# Nanobody design against Putative Immunity protein 63

The target is Putative Immunity protein 63 from Marinoscillum.

Target sequence: MTIEEVQNEMRRMAQLIGAKSDQLPTVCRLQGGGRPNINISDDGLLSYEAYERGLQVFCYTFTDLEELMYHTFQHVVPAMASAHAMEMDPSGQDFHKHFLIKKIELMSRIKPEWGQRVEDEYNQAPY

Starting nanobody, numbered sequentially along the chain: QVQLQESGGGLVQAGGSLRLSCAASGRTFNIDGDGWFRQAPGKEREFVAAISWIFGSTNYADSVKGRFTISRDNAKNTVYLQMNSLKPEDTAVYYCAAILEEPRGKYDMYWGQGTQVTVSS

Modelled complex:
């Protein structure tokens, strides 16, 4: 798995939902400041990581590009969905409904099964 | 469980500037984003600006683009709204909001108490 392969797949998916480059993690170019970065180890292990002031904020590892991309877009899509939901219902009374609907819509544009996966995960969350 | 407190409102002449702050306390982990809204007398509350916590990406209502800037300081759990070139039409109570991911994959929206901004001609 090369840097170019990861970048190209991420950009392809981003284009499907209209995500801009400043809404995506960097790839093998850690910037710090909490900005997410995707790292690729020599043995092909993928990580989704962030550092702030030299301290690790998080690090998740993956062996599969599709799972990495699902996790990545689970971070990208909420920002787009929250802005939509805030605009559609400034009162906040139905925010969670608009938010969920938009999140499913955006993930489905990338892959229909990802929209279904988001909906399934939401429905299985106990309240 | 998260508490949001706005500050920085007040009276300012048209063309002036103000900087609003919204400090978050309590349960602040997993905040996904923050927004500013405003409500003028006799009008519905309207969206002003939003910022993503992870990527820092911003979105603005058309009426404030180029004049207002949203930003955040993750270390202080504080979001800011820099308001420049203020107009009488910007007079409103300004509310901050936070969107938190609950542990079960649900999202909740929390509101501050509001701060008055008055722009005189």
């Amino acid at each position: 798995m090369t840097i170019e392969e990861v970048q190209n797949e991420m950009r392809r998916m981003a284009q499907l939902i209209g995500a801009k480059s400043d809404q995506l993690p960097t790839v093998c170019r850690l910037q710090g400041g909490g900005r997410p970065n995707i790292n690729i180890s020599d043995d092909g292990l993928l990580s989704y990581e962030a550092y702030e002031r030299g301290l690790q904020v998080f690090c998740y590892t993956f062996t599969d590009l599709e799972e990495l991309m699902y996790h990545t877009f689970q971070h990208v899509v909420p920002a787009m969905a929250s802005a939509h939901a805030m605009e559609m219902d400034p009162s906040g009374q139905d925010f969670h409904k608009h938010f969920l609907i938009k999140k499913i819509e955006l993930m489905s544009r990338i892959k229909p099964e990802w929209g279904q996966r988001v909906e399934d995960e939401y429905n299985q969350a106990p309240y | 469980q998260v508490q949001l407190q706005e500050s920085g409102g007040g009276l300012v002449q048209a063309g002036g500037s103000l900087r609003l702050s919204c400090a978050a306390s309590g349960r602040t982990f997993n905040i996904d984003g923050d927004g500013w809204f405003r409500q003028a007398p006799g009008k519905e509350r309207e969206f002003v600006a939003a910022i993503s916590w992870i990527f820092g990406s911003t979105n603005y209502a058309d009426s404030v683009k180029g004049r207002f800037t949203i930003s955040r300081d993750n270390a202080k759990n504080t979001v800011y709204l820099q308001m420049n070139s203020l107009k009488p039409e910007d007079t409103a109570v300004y509310y901050c909001a936070a969107i938190l991911e609950e542990p079960r994959g649900k999202y909740d929206m929390y509101w501050g108490q509001g701060t008055q901004v008055t722009v005189s001609s």

All structures here are computed, and every statement about binding is a prediction drawn from a modelled interface, not a measurement.

## 1. F55G and Y107R

With F55G and Y107R, the variant scores below the starting design, our first parent sequence. In the parent, Phe55 of CDR2 lies against the target's Gln23, Leu24, Pro25, Pro36, His75 and Val76, while Tyr107 of CDR3 meets the target's Phe99. Glycine removes the first ring, and arginine replaces the second with a flexible, charged chain. The variant has no reliable modelled pose. Lost nonpolar contact is a plausible cause, though either change could be responsible.

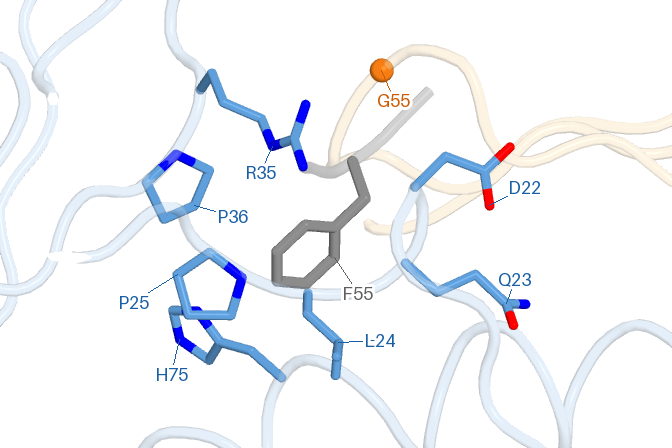
F55G, with the variant laid onto the parent's pose near target Gln23, Leu24, Pro25, Pro36 and His75; the old side chain is gray, the new one orange and the target's residues blue. Only one of the repeated predictions is pictured each time, with dashes for its possible hydrogen bonds; a bond that most other predictions lack is treated as absent in the text.

## 2. S52Q and I54V

The CDR2 changes S52Q and I54V leave computed binding about the same. Ser52 only grazes the target's Ala79, and the longer glutamine rests against it. Valine, a carbon smaller than isoleucine, still reaches the target's Pro36 and His75. Either both changes matter little or their effects cancel. Neither is carried forward.

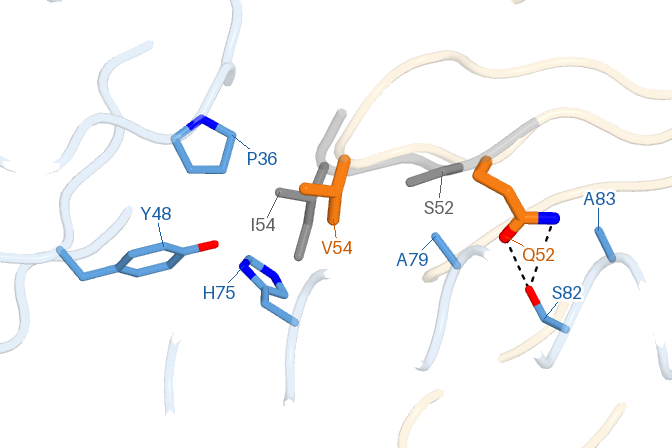
I54V and S52Q beside target Pro36, His75 and Ala79.

## 3. F55L and Y107Q

Predicted affinity is lower with F55L and Y107Q, and both are dropped. Leucine keeps binder position 55 hydrophobic but lacks the broad, flat face that phenylalanine offers the target's Pro25 and its neighbours. Glutamine removes the ring that meets target Phe99. The model cannot place this variant with confidence, so we cannot tell whether leucine alone would be tolerated.

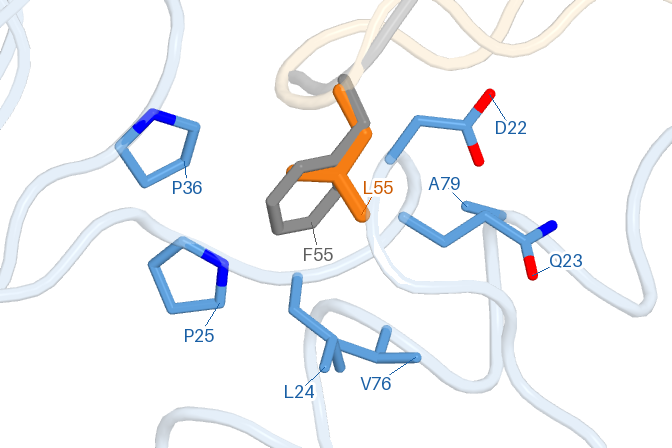
F55L among target Gln23, Leu24, Pro25, Pro36 and Val76.

## 4. S52G and Y107T

When S52G is paired with Y107T, the modelled interface deteriorates. Again no dependable pose emerges, although Phe55 is intact. Glycine gives up only a faint contact with target Ala79, but may loosen CDR2. Threonine is much shorter than the tyrosine that reaches target Phe99. Losing Tyr107 is common to all the poorly placed variants so far, which suggests that its ring matters without isolating its effect. The parent stays.

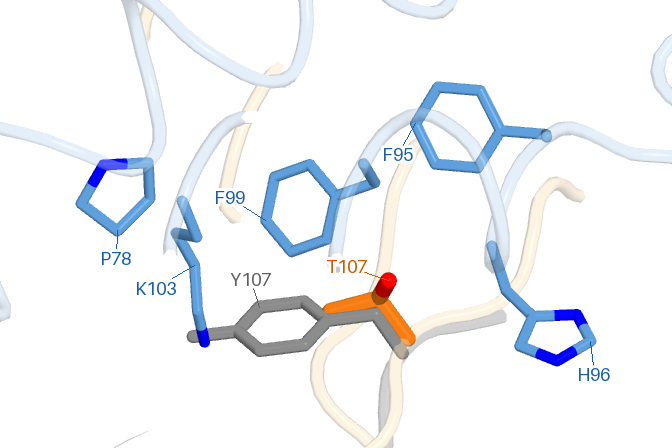
Y107T near target Pro78, Phe95, His96, Phe99 and Lys103.

## 5. I99V and M109L

I99V and M109L, both in CDR3, send computed binding up sharply. Ile99 contacts the target's Ser82, Met86 and Phe95, whereas the smaller valine keeps only Phe95. Leu109 meets Met86 and Phe95 just as methionine does. Elsewhere, the binder's Tyr107 gains contact with Phe95, and its Arg104 leaves target Pro126.

The contacts do not readily explain so large a gain. Shorter hydrophobic side chains may let the loop settle better around Phe95, but neither change can be credited alone. This variant becomes the parent sequence.

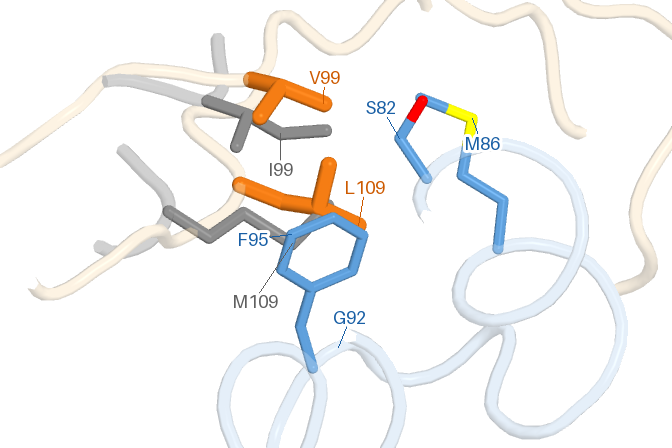
I99V and M109L beside target Ser82, Met86 and Phe95.

## 6. N59V and G105A

The variant carrying N59V and G105A scores below the new parent and is set aside. In CDR2, valine keeps the contact that Asn59 makes with target Ala83. In CDR3, Gly105 brushes the target's His96 and Tyr122, while alanine makes no lasting contact.

The neighbouring binder residues rearrange. Arg104 reaches Pro126, and Lys106 trades His96 for Tyr122 and a hydrogen bond to the backbone of Ala125. Tyr107 loses both Phe95 and its backbone hydrogen bond to His96. Glycine may permit a loop shape that alanine disfavors, although N59V could also contribute.

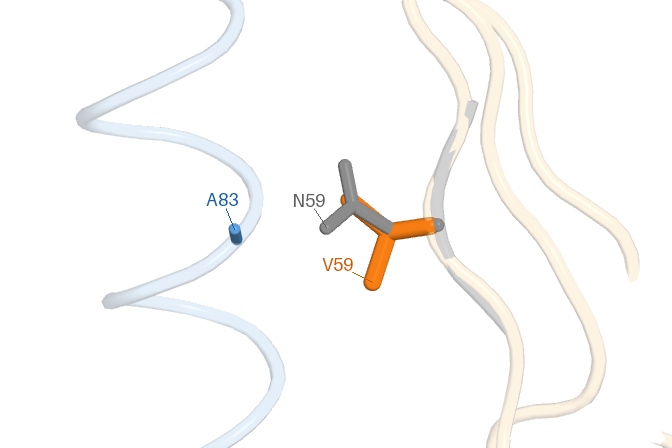
N59V beside target Ala83, with the old binder laid onto the new pose.

## 7. G35W and R104Y

Introducing G35W and R104Y makes predicted affinity much lower. Gly35 of CDR1 is only just within reach of target Met86, while tryptophan presses against both Ser82 and Met86. Arg104 of CDR3 lies against target Tyr127; its replacement contacts Gln124, Ala125 and Pro126 and forms a backbone-to-backbone hydrogen bond with Tyr122.

However, the pose shifts. The binder's Lys106 exchanges His96 for Ala125, and its framework residues Arg45 and Phe47 lose Pro90 and Glu87, respectively. Added bulk may be making local contacts at the expense of the overall fit. The parent is retained.

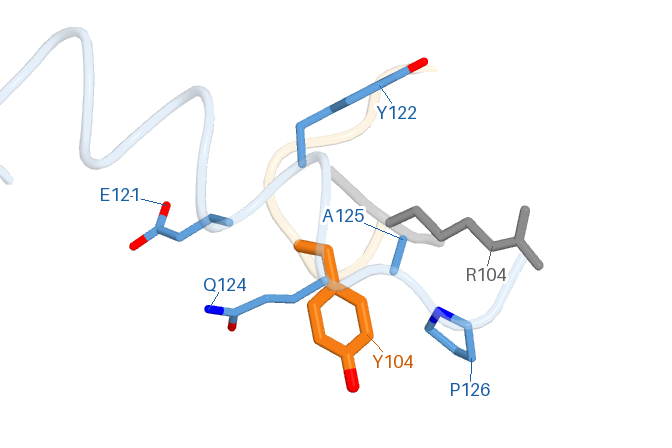
R104Y near target Tyr122, Gln124, Ala125 and Pro126, with the old binder laid onto the new pose.

## 8. R104W and L109V

With R104W and L109V, the modelled interface deteriorates severely. Tryptophan puts a rigid double ring where the binder's flexible arginine meets target Tyr127. Valine shortens the side chain that reaches target Met86 and Phe95. Either could disturb CDR3, but the predicted pose is too uncertain to show how. Both changes are discarded.

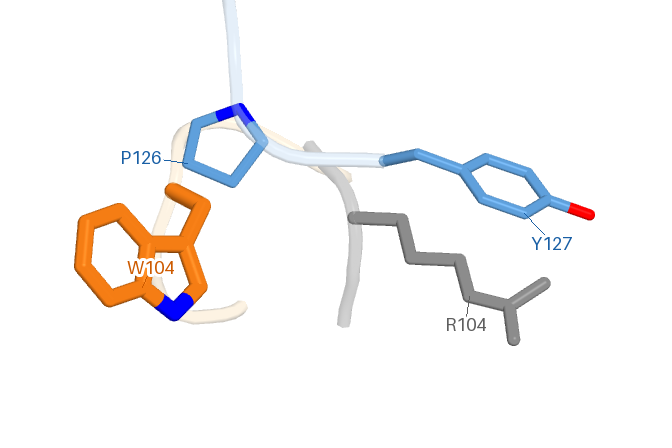
R104W near target Pro126 and Tyr127, with the variant laid onto the parent's pose.

## 9. S57R and R104Q

Computed binding goes down steeply for S57R with R104Q, so the parent stands. Arginine may crowd the place where the small Ser57 of CDR2 meets target Gln23, while glutamine removes charge and length near target Tyr127. There is no trustworthy pose to inspect. Tyrosine, tryptophan and glutamine at binder position 104 have all accompanied large declines. That hints at a preference for arginine, though each came with a second change.

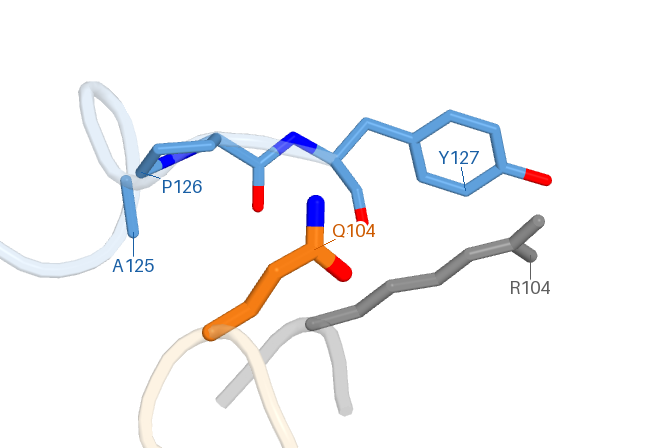
R104Q near target Ala125, Pro126 and Tyr127, with the variant laid onto the parent's pose.

## 10. D34T and I54L

D34T together with I54L scores above the parent sequence. In CDR1, threonine skims target Met86 just as aspartate does. In CDR2, leucine keeps isoleucine's contacts with target Pro36 and His75. The visible gain lies elsewhere, as the binder's Val99 now reaches Met86. Removing a charge beside a hydrophobic methionine may help, as may leucine's different branching, but the contacts do not decide between them. Both changes are carried forward.

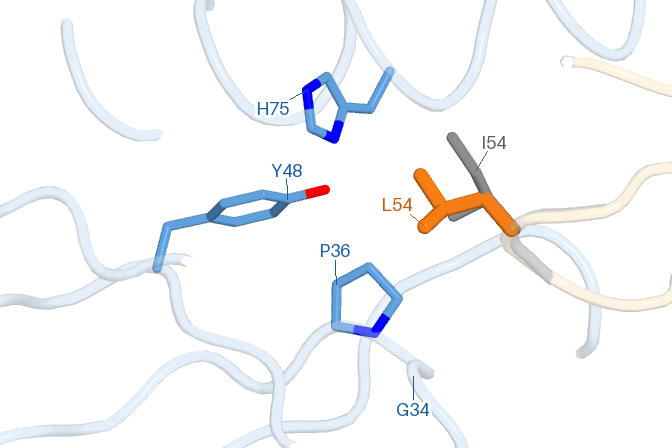
I54L beside target Pro36, Tyr48 and His75.

## 11. D32V

The single change D32V in CDR1 improves the modelled interface. Aspartate forms a hydrogen bond with target Ser82, and valine gives this up to sit against Pro78. The binder's Asp108 also gains a hydrogen bond to target His96, while its Asn59 leaves Ala83.

Here the gain belongs to one change. A compact nonpolar group probably suits the proline ring, and it avoids the cost of stripping water from a carboxylate. This variant is the new parent.

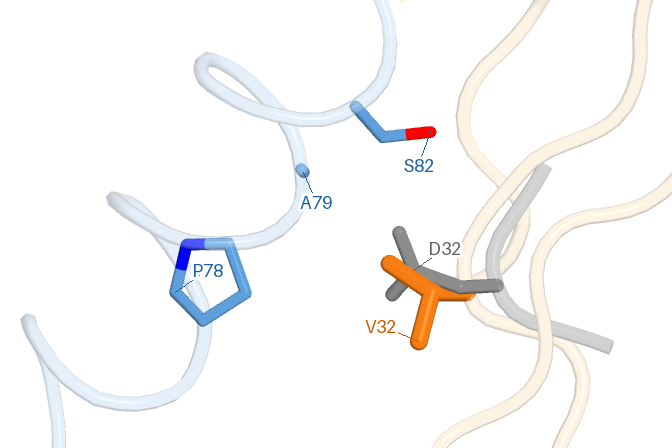
D32V beside target Pro78, Ala79 and Ser82.

## 12. D108R

Predicted affinity is essentially unchanged by D108R in CDR3. The hydrogen bond from Asp108 to target His96 disappears, and arginine finds no stable partner. Meanwhile the binder's Lys106 reaches His96, Tyr107 forms a hydrogen bond with target Lys103, and framework Arg45 loses Pro90. Since even a charge reversal is tolerated, the aspartate's bond appears to be either minor or replaceable. The parent keeps Asp108.

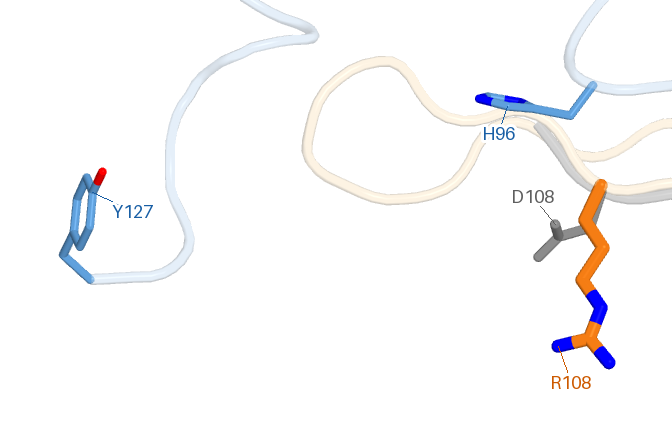
D108R near target His96 and Tyr127.

## 13. V32K and Y107F

Combining V32K with Y107F gives a variant that scores far below the parent. Lysine loses valine's contact with target Pro78 and settles nowhere else on the target. Phenylalanine retains Phe99, but not the tyrosine's contact with Pro78 or its backbone hydrogen bond to His96. The binder's Asp108 also loses its bond to His96.

Both changed positions thus let go of Pro78. A missing hydroxyl cannot directly remove a backbone bond, so the loop has probably moved. Neither change is kept, and their shares of the decline are unclear.

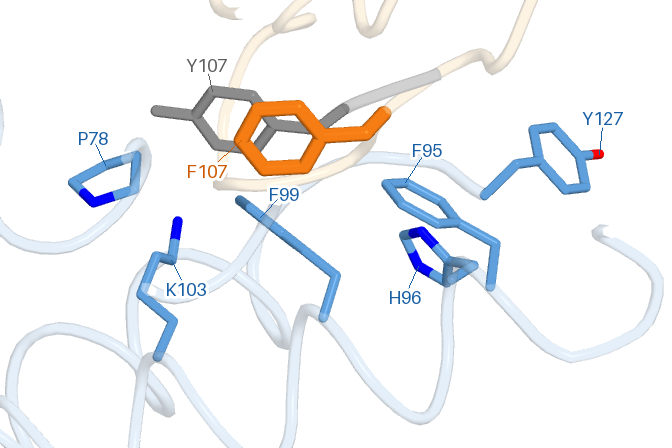
Y107F among target Pro78, Phe95, His96, Phe99 and Lys103.

## 14. V32L

With V32L alone, computed binding goes down a long way. Leucine leaves target Pro78 and makes only glancing contact with Phe99, and the bond between binder Asp108 and target His96 is lost again. Hydrophobicity is evidently not enough at position 32: the site seems to need valine's short, branched shape. By the same reasoning, the long lysine could account for much of the previous decline. Val32 stays.

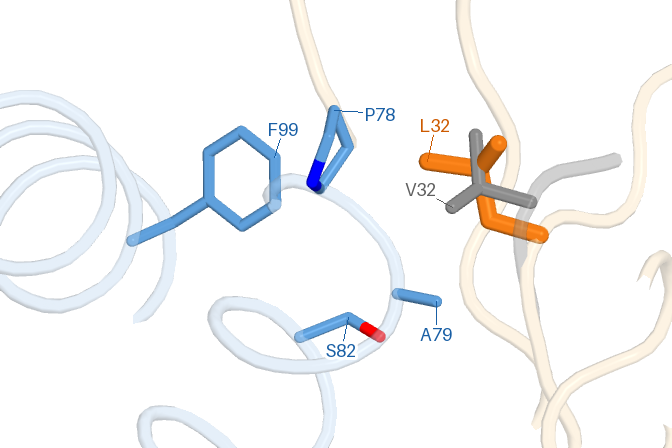
V32L near target Pro78, Ala79, Ser82 and Phe99.

## 15. K106R and D108N

The modelled interface holds roughly steady with K106R and D108N in CDR3. Lys106 lies against the target's Tyr122 and Ala125, while arginine keeps Tyr122 and exchanges Ala125 for Tyr127. Asn108 lacks the hydrogen bond to His96 and only grazes Phe95, but the binder's Tyr107 gains a hydrogen bond to Lys103. This resembles the trade seen with D108R and again suggests some freedom at position 108. The parent is unchanged.

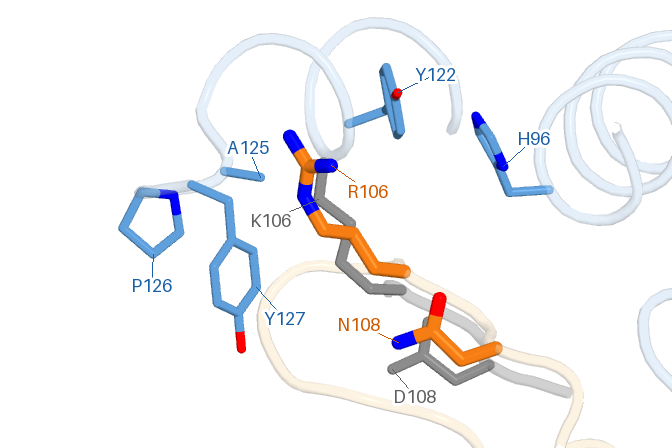
K106R and D108N near target His96, Tyr122, Ala125 and Tyr127.

## 16. G33S and L109M

For G33S with L109M, predicted affinity is higher, and both changes are kept. Gly33 of CDR1 has only marginal contact with the target's Ser82 and Met86. Serine forms a hydrogen bond with Ser82, restoring a kind of interaction given up with D32V, this time without a charge. In CDR3, Leu109 by now contacts only Phe95, while the longer methionine spans Met86 and Phe95.

Either change could drive the gain. Methionine is the starting residue at 109, and its return shows that the preference between it and leucine remains unsettled.

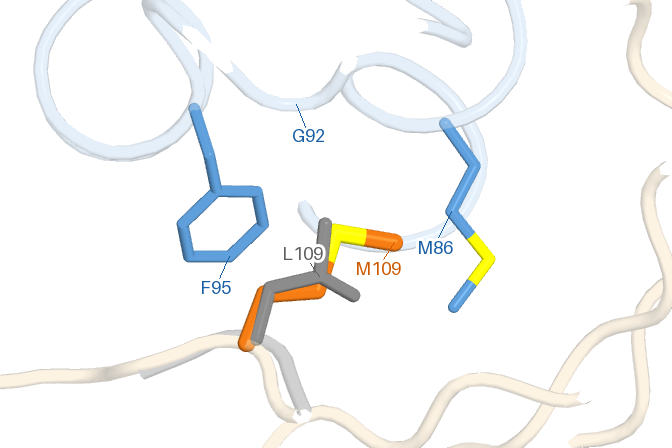
L109M beside target Met86, Gly92 and Phe95.

## What the predictions favor

The best design is the variant from step 16, which scores far above the start in predicted binding and has a confidently modelled interface. It differs from the start by D32V, G33S, D34T, I54L and I99V.

Final sequence: QVQLQESGGGLVQAGGSLRLSCAASGRTFNIVSTGWFRQAPGKEREFVAAISWLFGSTNYADSVKGRFTISRDNAKNTVYLQMNSLKPEDTAVYYCAAVLEEPRGKYDMYWGQGTQVTVSS

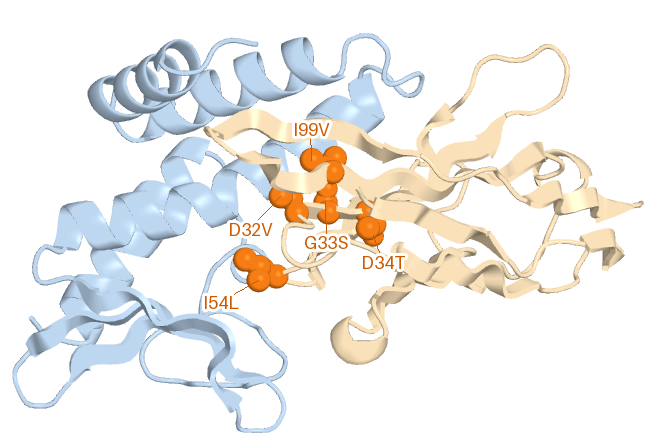
The whole final complex, with the target pale blue, the binder pale orange and the side chains that differ from the start as orange spheres.

The predictions favor close-fitting nonpolar side chains against the target's helical surface. Binder position 32 gives the clearest lesson: valine meets Pro78 and Ala79, and scores above both aspartate and leucine. Beside it, a small hydrogen-bonding residue, Ser33, suits target Ser82, with an uncharged threonine at 34. The target's Met86 and Phe95 are covered by modest hydrophobic side chains, Val99 and methionine or leucine at 109. The framework's Phe37, Arg45 and Phe47 extend this contact over Met86, Glu87 and Pro90.

Two binder rings appear worth preserving, although neither was changed alone. Phe55 fills the patch formed by target Gln23 to Pro25, Pro36, His75 and Val76, next to an aliphatic residue at 54. Tyr107 contacts Pro78, Phe95, Phe99 and Lys103, and its backbone bonds to His96. Long, positively charged side chains at binder positions 104 and 106 suit the target's end, from Ala125 to Tyr127, while position 108 is permissive.

The models argue against longer or charged side chains at binder position 32. More tentatively, because these changes came in pairs, they argue against removing either ring, replacing Arg104 or Gly105, and adding bulk at 35 or 57.